# Designing a minibinder for a Desulfobulbus AB hydrolase-1 domain

The target is an AB hydrolase-1 domain-containing protein from Desulfobulbus sp.

Target sequence: MTTETFNTELAIPCQVGALEARILYRENTASCGVIICPPHPLLAGNMDNNVVQALAKTLCKHFPVLLFNYQGVGKSSSSEPDLPLFEFWDRLDASGDFSAIISDSRTVVNWSRKLFPQNHLIGYSFGALMAMHVAKKEQTASLTAITPPLNAYDFSALHHLQTPVTLFLAEQDDLVQSGTFVQHHKIPVITLSGTDHFFRTREKELAGLVQKTLA

Starting binder sequence: MDPNERAFLTRADKMVEDYKKAYKKGLSLKMLKFMLYGLINLMDQRYRDEPEFKVDFDDYNDRVKAAKTSEELFDVFEDFVDDASDEVEKLH

Computed backbone of the complex, before any changes:
């Protein structure tokens, strides 16, 4: 007896056009879904990222899982379609103004209510920043932040969210320094030893731990 | 050559060319490191299960971390691209 996983391509309407998306699910899926915000596009971030895929493969056994690509990535529209992807995203990062990307991410969460009324929000790396900002404005059942780049962006709002937050770190991560942030003591932290920001060869282990926190 | 492999290599080649353009345009060391880490991780994800593909991805990640200038990082980029290209050629 096998349970078949379905994988459906979607286009989610947004202000600049549409965002490429995909939903993974099994028959008899729960009323709560999972939405995964991908890593930074310049860090080769997209729906097919190793960590994103491991999460989706593990979690789709229990939840419908919605994946999407940010502006300019894959088939997603961009407000600057004539700019190379690296220039568009470099400008966003240099400005520190991610308001359009946050708005897109909120659009994905609101659109997902057509499929499931409640959601668990997961952000990997840069995706944790997007997920945090979405959770400030949209009702979500939980927020899982995986290796948020605490040195590069302001994550202080995580301490003030009404949504339950869990933080996953990698012991050898050179893109994250957790010292001051962890000292707040209010967010559960799970650290995987002997691995780095990319969780190479440890992606299935990470996904299993995340699943346990959502059960 | 498998069409999926051809599509992958086309994407990787585009990332290599985009890195060169970004370097020439003077993107910050931070953003250039993002782009090179991204390329290394993409290649690792594709080839980690190929026993004949002999690139030390951990060493390159350490060298990216250690680079303090865009010029030092460009040396790491060139070494990685040369090494990865040689290993891809051996498979095909």
């Amino acid at each position: 007896m096998t349970t078949e996983t379905f994988n459906t391509e979607l286009a989610i309407p947004c202000q600049v056009g549409a965002l490429e998306a995909r939903i993974l699910y099994r028959e008899n899926t729960a009323s709560c879904g999972v939405i995964i915000c991908p890593p930074h596009p310049l860090l080769a971030g997209n729906m097919d990222n190793n960590v994103v895929q491991a999460l989706a493969k593990t979690l789709c056994k229990h939840f419908p899982v919605l994946l999407f690509n940010y502006q300019g990535v894959g088939k997603s529209s961009s407000s600057e379609p004539d700019l190379p992807l690296f220039e568009f995203w470099d400008r966003l990062d240099a400005s520190g103004d991610f308001s359009a990307i946050i708005s897109d991410s909120r659009t994905v969460v609101n659109w997902s209510r057509k499929l499931f009324p409640q959601n668990h929000l997961i952000g990997y790396s840069f995706g944790a920043l997007m997920a945090m900002h979405v959770a400030k404005k949209e009702q979500t059942a939980s927020l899982t932040a995986i290796t948020p780049p605490l040195n590069a962006y302001d994550f202080s709002a995580l301490h003030h969210l009404q949504t339950p937050v869990t933080l996953f770190l990698a012991e050898q991560d050179d893109l994250v320094q957790s010292g001051t942030f962890v000292q707040h003591h209010k967010i559960p932290v799970i650290t995987l030893s002997g691995t780095d920001h990319f969780f190479r060869t440890r992606e299935k282990e990470l996904a299993g731990l995340v699943q346990k926190t959502l059960a | 050559m498998d069409p999926n492999e051809r599509a992958f290599l086309t994407r990787a080649d585009k990332m290599v060319e985009d890195y060169k353009k970004a370097y020439k345009k003077g993107l910050s060391l931070k953003m250039l490191k993002f782009m090179l880490y991204g390329l290394i991780n993409l290649m690792d994800q594709r080839y980690r299960d190929e026993p004949e593909f002999k690139v030390d991805f951990d060493d390159y990640n350490d060298r990216v971390k250690a680079a303090k200038t865009s010029e030092e990082l460009f040396d790491v980029f060139e070494d990685f691209v040369d090494d990865a290209s040689d290993e891809v050629e051996k498979l095909h």

Nothing here is measured in a lab: every structure and every outcome is a computer prediction.

## The middle of the interface

Problem: What does L42N, in the binder's helix 2, do to the starting design?

Solution: Predicted affinity falls sharply, so the start remains the baseline. The leucine has no steady target contact, while the asparagine hydrogen-bonds to target N46 and rests against D48. However, the binder shifts, gaining contacts with target E20 and R22 but losing some with F86, E87 and D90. The new contacts apparently do not repay those losses.

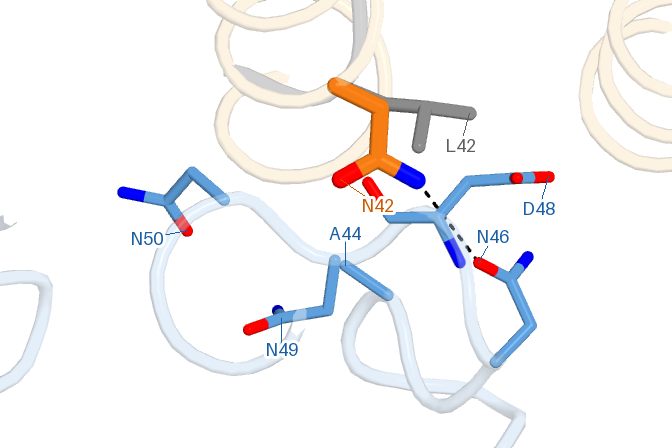
L42N near target N46 and D48, with the old binder laid onto the new pose, the old side chain gray, the new one orange and target residues blue. Dashes in these pictures mark polar contacts in a single prediction; a bond that most other predictions lack is treated as absent in the text.

Problem: How does the binder fare with R11K in helix 1 and G38H in helix 2?

Solution: It is predicted to bind far worse, and both changes are dropped. Binder R11 originally grazes target A44 and N46, and binder G38 grazes L43 and A44. The new design cannot be placed reliably. Histidine may crowd a spot where glycine fits, but the two effects cannot be separated.

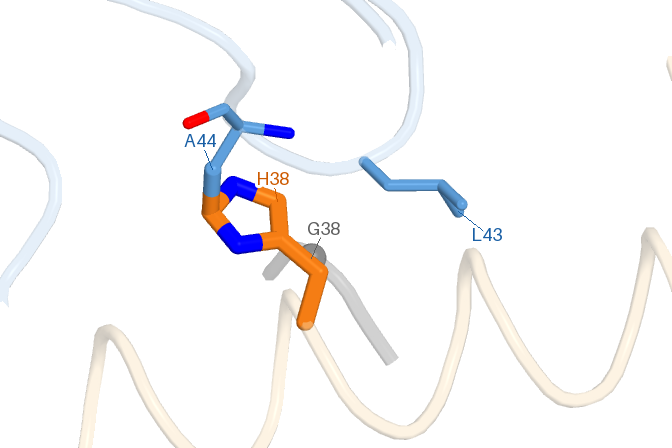
G38H beside target L43 and A44.

## The charged patches at D93 and R200

Problem: What follows from N4E in helix 1 together with M31R in helix 2?

Solution: Predicted affinity increases, and this design becomes the baseline. Binder M31 lies against target L42 and D93. Arginine gives up the L42 contact but forms a salt bridge with D93, while binder K21 pairs with target E87 and binder K25 switches from E87 to D90. Position 4 makes no steady contact either way, so a better charge match at the acidic patch is the likelier cause, though neither change is tested alone.

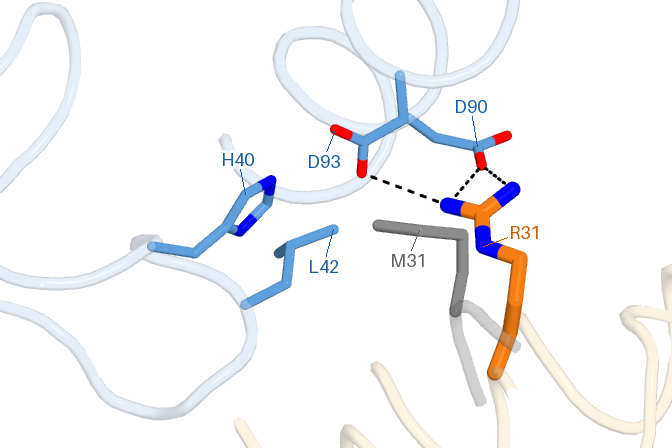
M31R near target L42, D90 and D93.

Problem: What happens when D44E lengthens an acidic side chain in helix 2?

Solution: There is a large predicted loss, and the baseline stays. Glutamate keeps the salt bridge to target R200 but no longer nestles against it. Binder N61 gains contact with R200, while binder N41 loses target F198 and binder K21 loses its bridge to E87. These modest rearrangements do not clearly explain so large a drop.

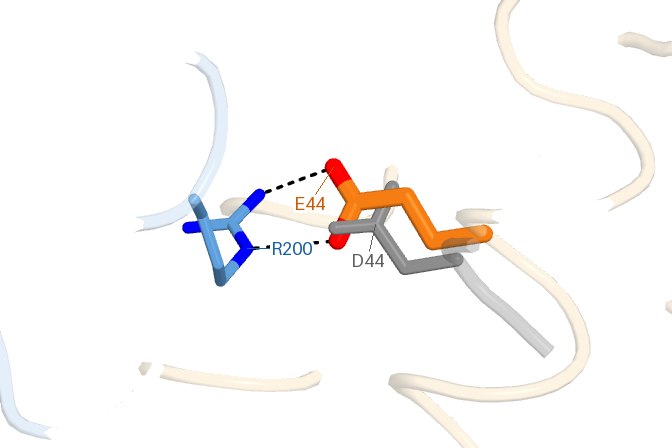
D44E beside target R200.

Problem: What is the effect of two aromatic residues in helix 2, R31Y and D44W?

Solution: Predicted affinity is much lower, so neither is kept. Tyrosine still touches target D93, and tryptophan lies against target N50 and R200, but both salt bridges disappear. Uncharged rings seem a poor exchange for two charge pairs, though the share of each is unknown.

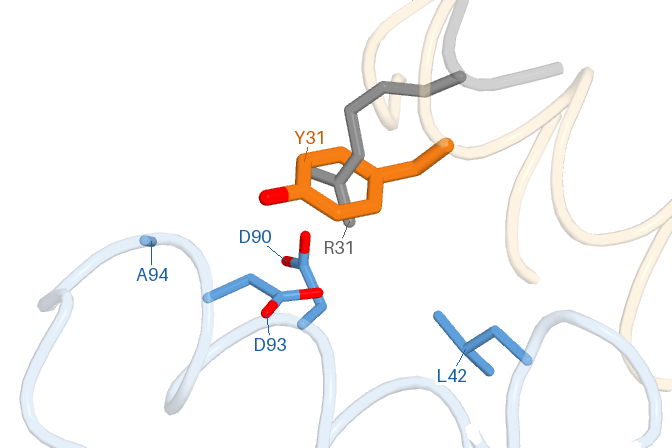
R31Y near target L42, D90 and D93.

Problem: How do R31N and M35L, a turn apart in helix 2, compare with the baseline?

Solution: The design is predicted to bind worse and is set aside. Asparagine trades the salt bridge to target D93 for hydrogen bonds to D90 and D93. Leucine keeps the methionine's contact with target F86, and both new residues touch target L42. Meanwhile, binder R11 and M15 lose hold of target A44, so the cost may lie away from the changed positions.

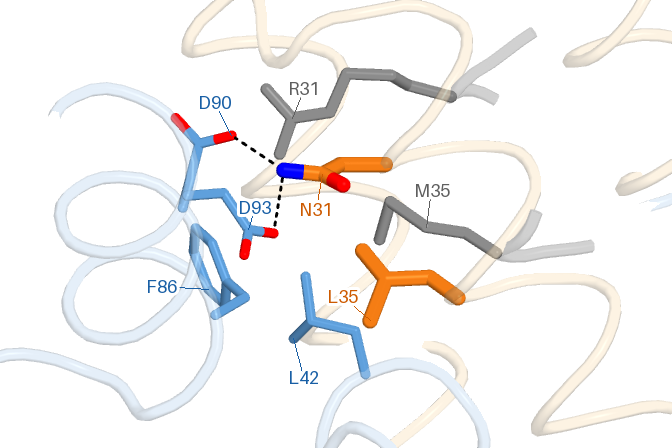
R31N and M35L near target L42, F86, D90 and D93.

## The target loop from H40 to N50

Problem: What does R11Y do on its own in helix 1?

Solution: Predicted affinity rises sharply, making this the new baseline. Like the arginine, tyrosine hydrogen-bonds to the backbone of target A44, and it also presses against A44 and N46. Binder M35 gains contact with target L42, and binder L42 with target A44. A rigid ring with a polar tip probably suits this loop because it covers surface while preserving the hydrogen bond.

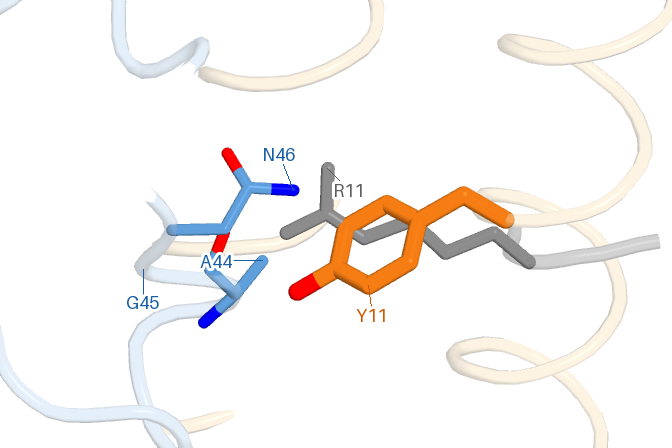
R11Y beside target A44, G45 and N46.

Problem: What comes of D18E and K25R in helix 1, combined with R31I and F34Y in helix 2?

Solution: The result is a large predicted loss, and none is carried forward. Isoleucine touches target L42 but cannot keep the arginine's salt bridges to D90 and D93. Binder F34 sits among target H40, L42, L43 and L175, whereas tyrosine retains only L43 and L175. Binder E18 adds a hydrogen bond to the backbone of target F86 and binder R25 keeps the bridge to E87, yet positions 21, 22 and 25 all lose contact with F86. Any of these losses could contribute.

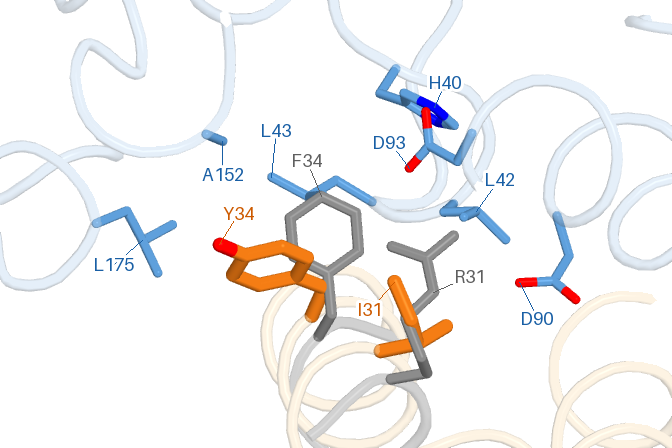
F34Y and R31I near target H40, L42, L43, D90, D93 and L175.

Problem: How does F34Y fare when paired with R31Q?

Solution: Predicted affinity decreases steeply, and the baseline holds. No dependable pose emerges, so the new contacts are unknown. Both designs containing F34Y do poorly, hinting that a hydroxyl is unwelcome among the target's leucines, but both also remove binder R31.

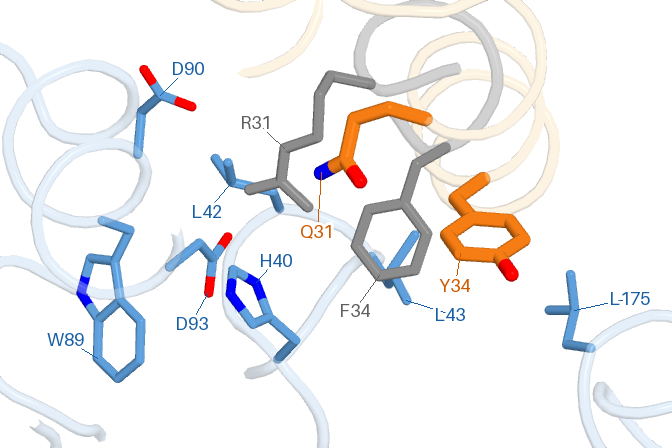
F34Y and R31Q near target H40, L42, L43, D90, D93 and L175.

Problem: What about R31N and F34M at the same two positions?

Solution: Predicted affinity is about the same, so the baseline stands. Methionine keeps target H40, L42 and L43, though not L175. Asparagine hydrogen-bonds to target D90 and touches L42, while binder K30 takes over the salt bridge to D93. Arginine at 31 is therefore replaceable here, perhaps because a neighbor supplies the charge and position 34 stays nonpolar.

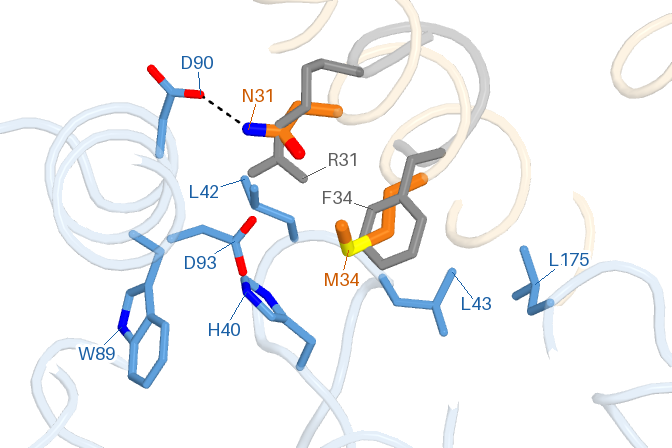
F34M and R31N near target H40, L42, L43, D90 and D93.

Problem: What does L42N do in the current baseline?

Solution: This design is predicted to bind much worse and is not kept. The binder's leucine now rests on target A44, which asparagine only brushes. Hydrogen bonds from binder Y11 to target A44 and from binder N41 to target N50 also vanish, as does binder Y37's contact with L175. The polar side chain seems to give up a nonpolar contact without finding a partner.

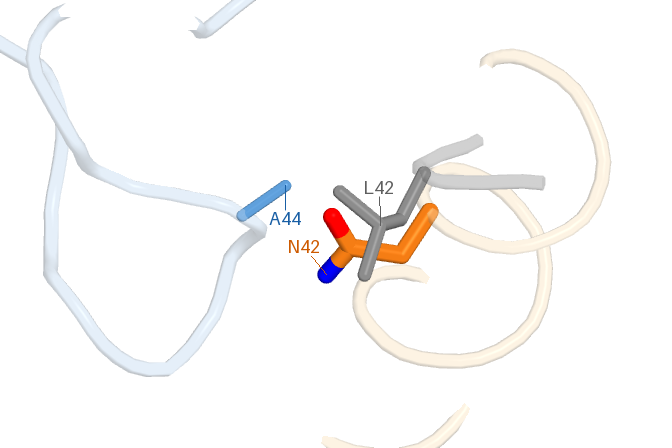
L42N beside target A44.

Problem: What happens with K14Q and D18S in helix 1, plus L42N and Q45Y in helix 2?

Solution: There is a predicted gain, and all four changes enter the baseline. The binder shifts, and its N42 now hydrogen-bonds to target N49 and the backbones of A44 and N50. Binder Y45 exchanges the glutamine's backbone hydrogen bonds to target D48 and N50 for broad contact with N50, Q53, A54 and E203. Where K14 has no steady partner, binder Q14 reaches the backbones of target G72 and G74 and touches L85. Binder S18 stays against target F86.

The shift also moves binder Y11's hydrogen bond from target A44 to E20, and costs binder R31 its bridge to D90. No single change can take the credit, but asparagine at 42 appears useful only when the pose gives it several polar partners.

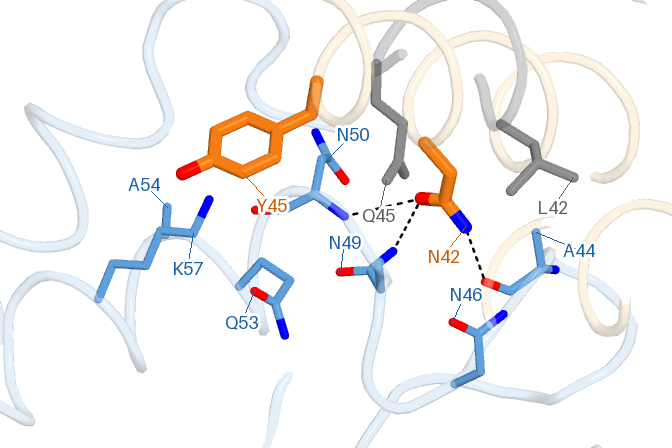
Q45Y and L42N near target A44, N49, N50, Q53 and A54.

## Around F198 and R200, and across to F86

Problem: What does removing a charge with D58N, in helix 3, do?

Solution: Predicted affinity hardly moves, and the baseline is retained. The salt bridge to target R200 becomes a hydrogen bond, and binder N61 also leans on R200. A neutral partner seems sufficient here, perhaps because binder D44 still supplies a negative charge.

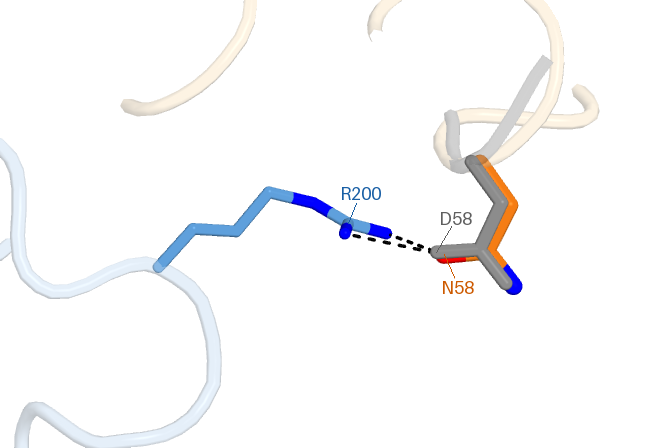
D58N beside target R200.

Problem: How does helix 2 respond to F34W and M35I?

Solution: The design is predicted to bind about as well as the baseline, which stays. Tryptophan keeps the phenylalanine's contacts with target L43, L175 and F198 and adds H197. Isoleucine only skims target L42, where methionine sits firmly. The effects may cancel, or both may be small.

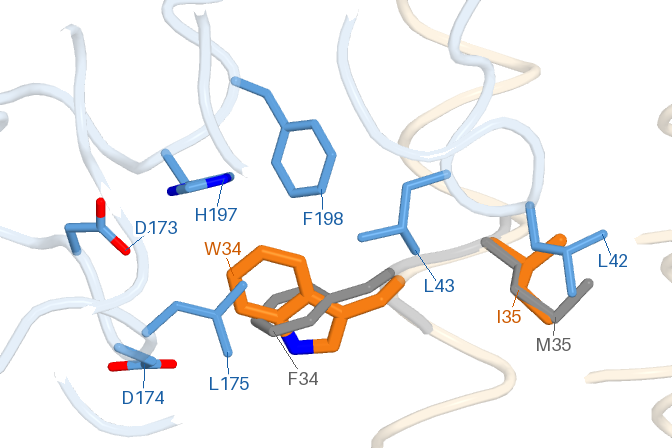
F34W and M35I near target L42, L43, L175, H197 and F198.

Problem: What results from M15G, K25E, Y37E and F57H, spread over all three helices?

Solution: There is no clear predicted gain or loss, and none is adopted. Glycine loses the methionine's contacts with target L42 and A44. Binder E25 keeps target F86 but loses the salt bridge to D90, and binder E37 keeps F198 but sits near the like-charged D196. Position 57 only grazes target R200 either way. The contacts do not explain why these apparent costs are tolerated.

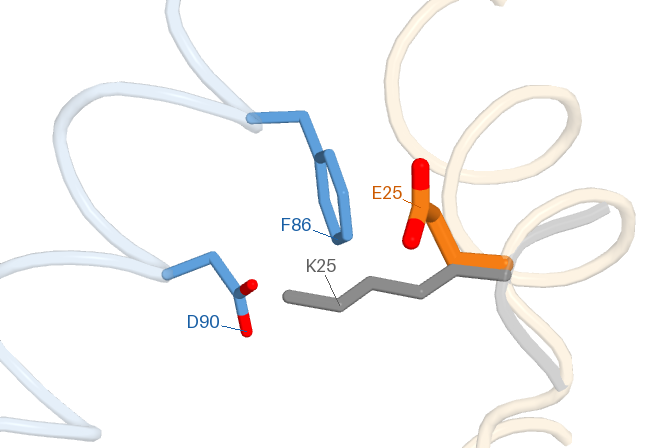
K25E near target F86 and D90.

Problem: What do Y37R and D44E do together in helix 2?

Solution: Predicted affinity is essentially level, leaving the baseline in place. Arginine keeps the contact with target F198 and adds a salt bridge to D196, while glutamate still pairs with target R200. Binder R48, however, loses its bridge to target E203 and approaches the positive K57. D44E alone causes a large predicted loss earlier, so the shifted pose or Y37R may be what accommodates it here.

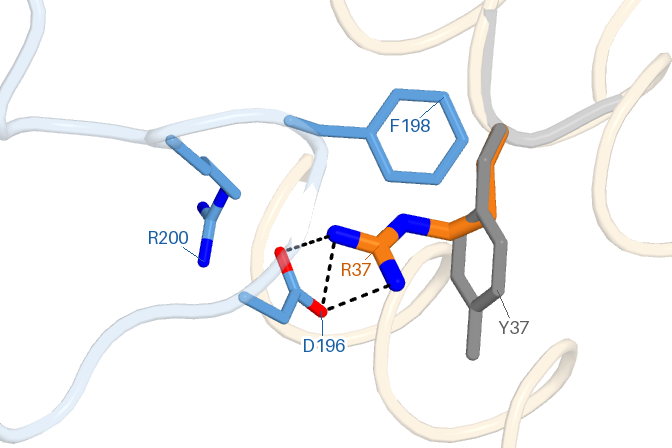
Y37R near target D196, F198 and R200.

## What the target wants from a binder

The best design carries N4E, R11Y, K14Q, D18S, M31R, L42N and Q45Y. Its modelled interface is confident, and it is predicted to bind far better than the start.

Final binder sequence: MDPEERAFLTYADQMVESYKKAYKKGLSLKRLKFMLYGLINNMDYRYRDEPEFKVDFDDYNDRVKAAKTSEELFDVFEDFVDDASDEVEKLH

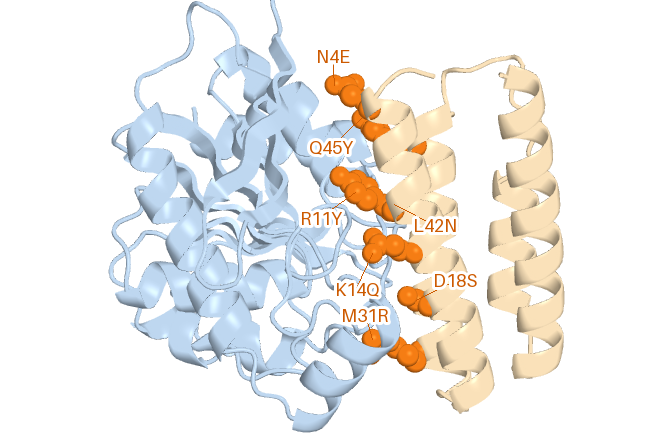
The final complex, with the target pale blue, the binder pale orange and side chains that differ from the start as orange spheres.

The predictions most clearly favor tyrosine at binder position 11, the only change that improves a design on its own. It ends up against target E20, N46, D48 and G74, hydrogen-bonding to E20 and N69. They also favor Q14, S18, N42 and Y45 as a set, with the amides bonding to the target's loop backbones and the tyrosine covering N50, Q53 and A54.

At binder position 34, the predictions favor a nonpolar residue against target L43, with phenylalanine, methionine and tryptophan all appearing in comparable designs. They favor a positive charge toward target D93, from binder R31 or possibly K30, and an acid at 44 toward target R200, most dependably aspartate. Binder positions 18, 21, 22, 25 and 27 surround target F86, while 15, 25, 37, 57 and 58 tolerate the substitutions tried in the final pose.

The predictions argue against L42N on its own and against D44E alone in the earlier pose. Combinations containing F34Y, G38H or D44W also fare poorly, although none of those changes is tested in isolation.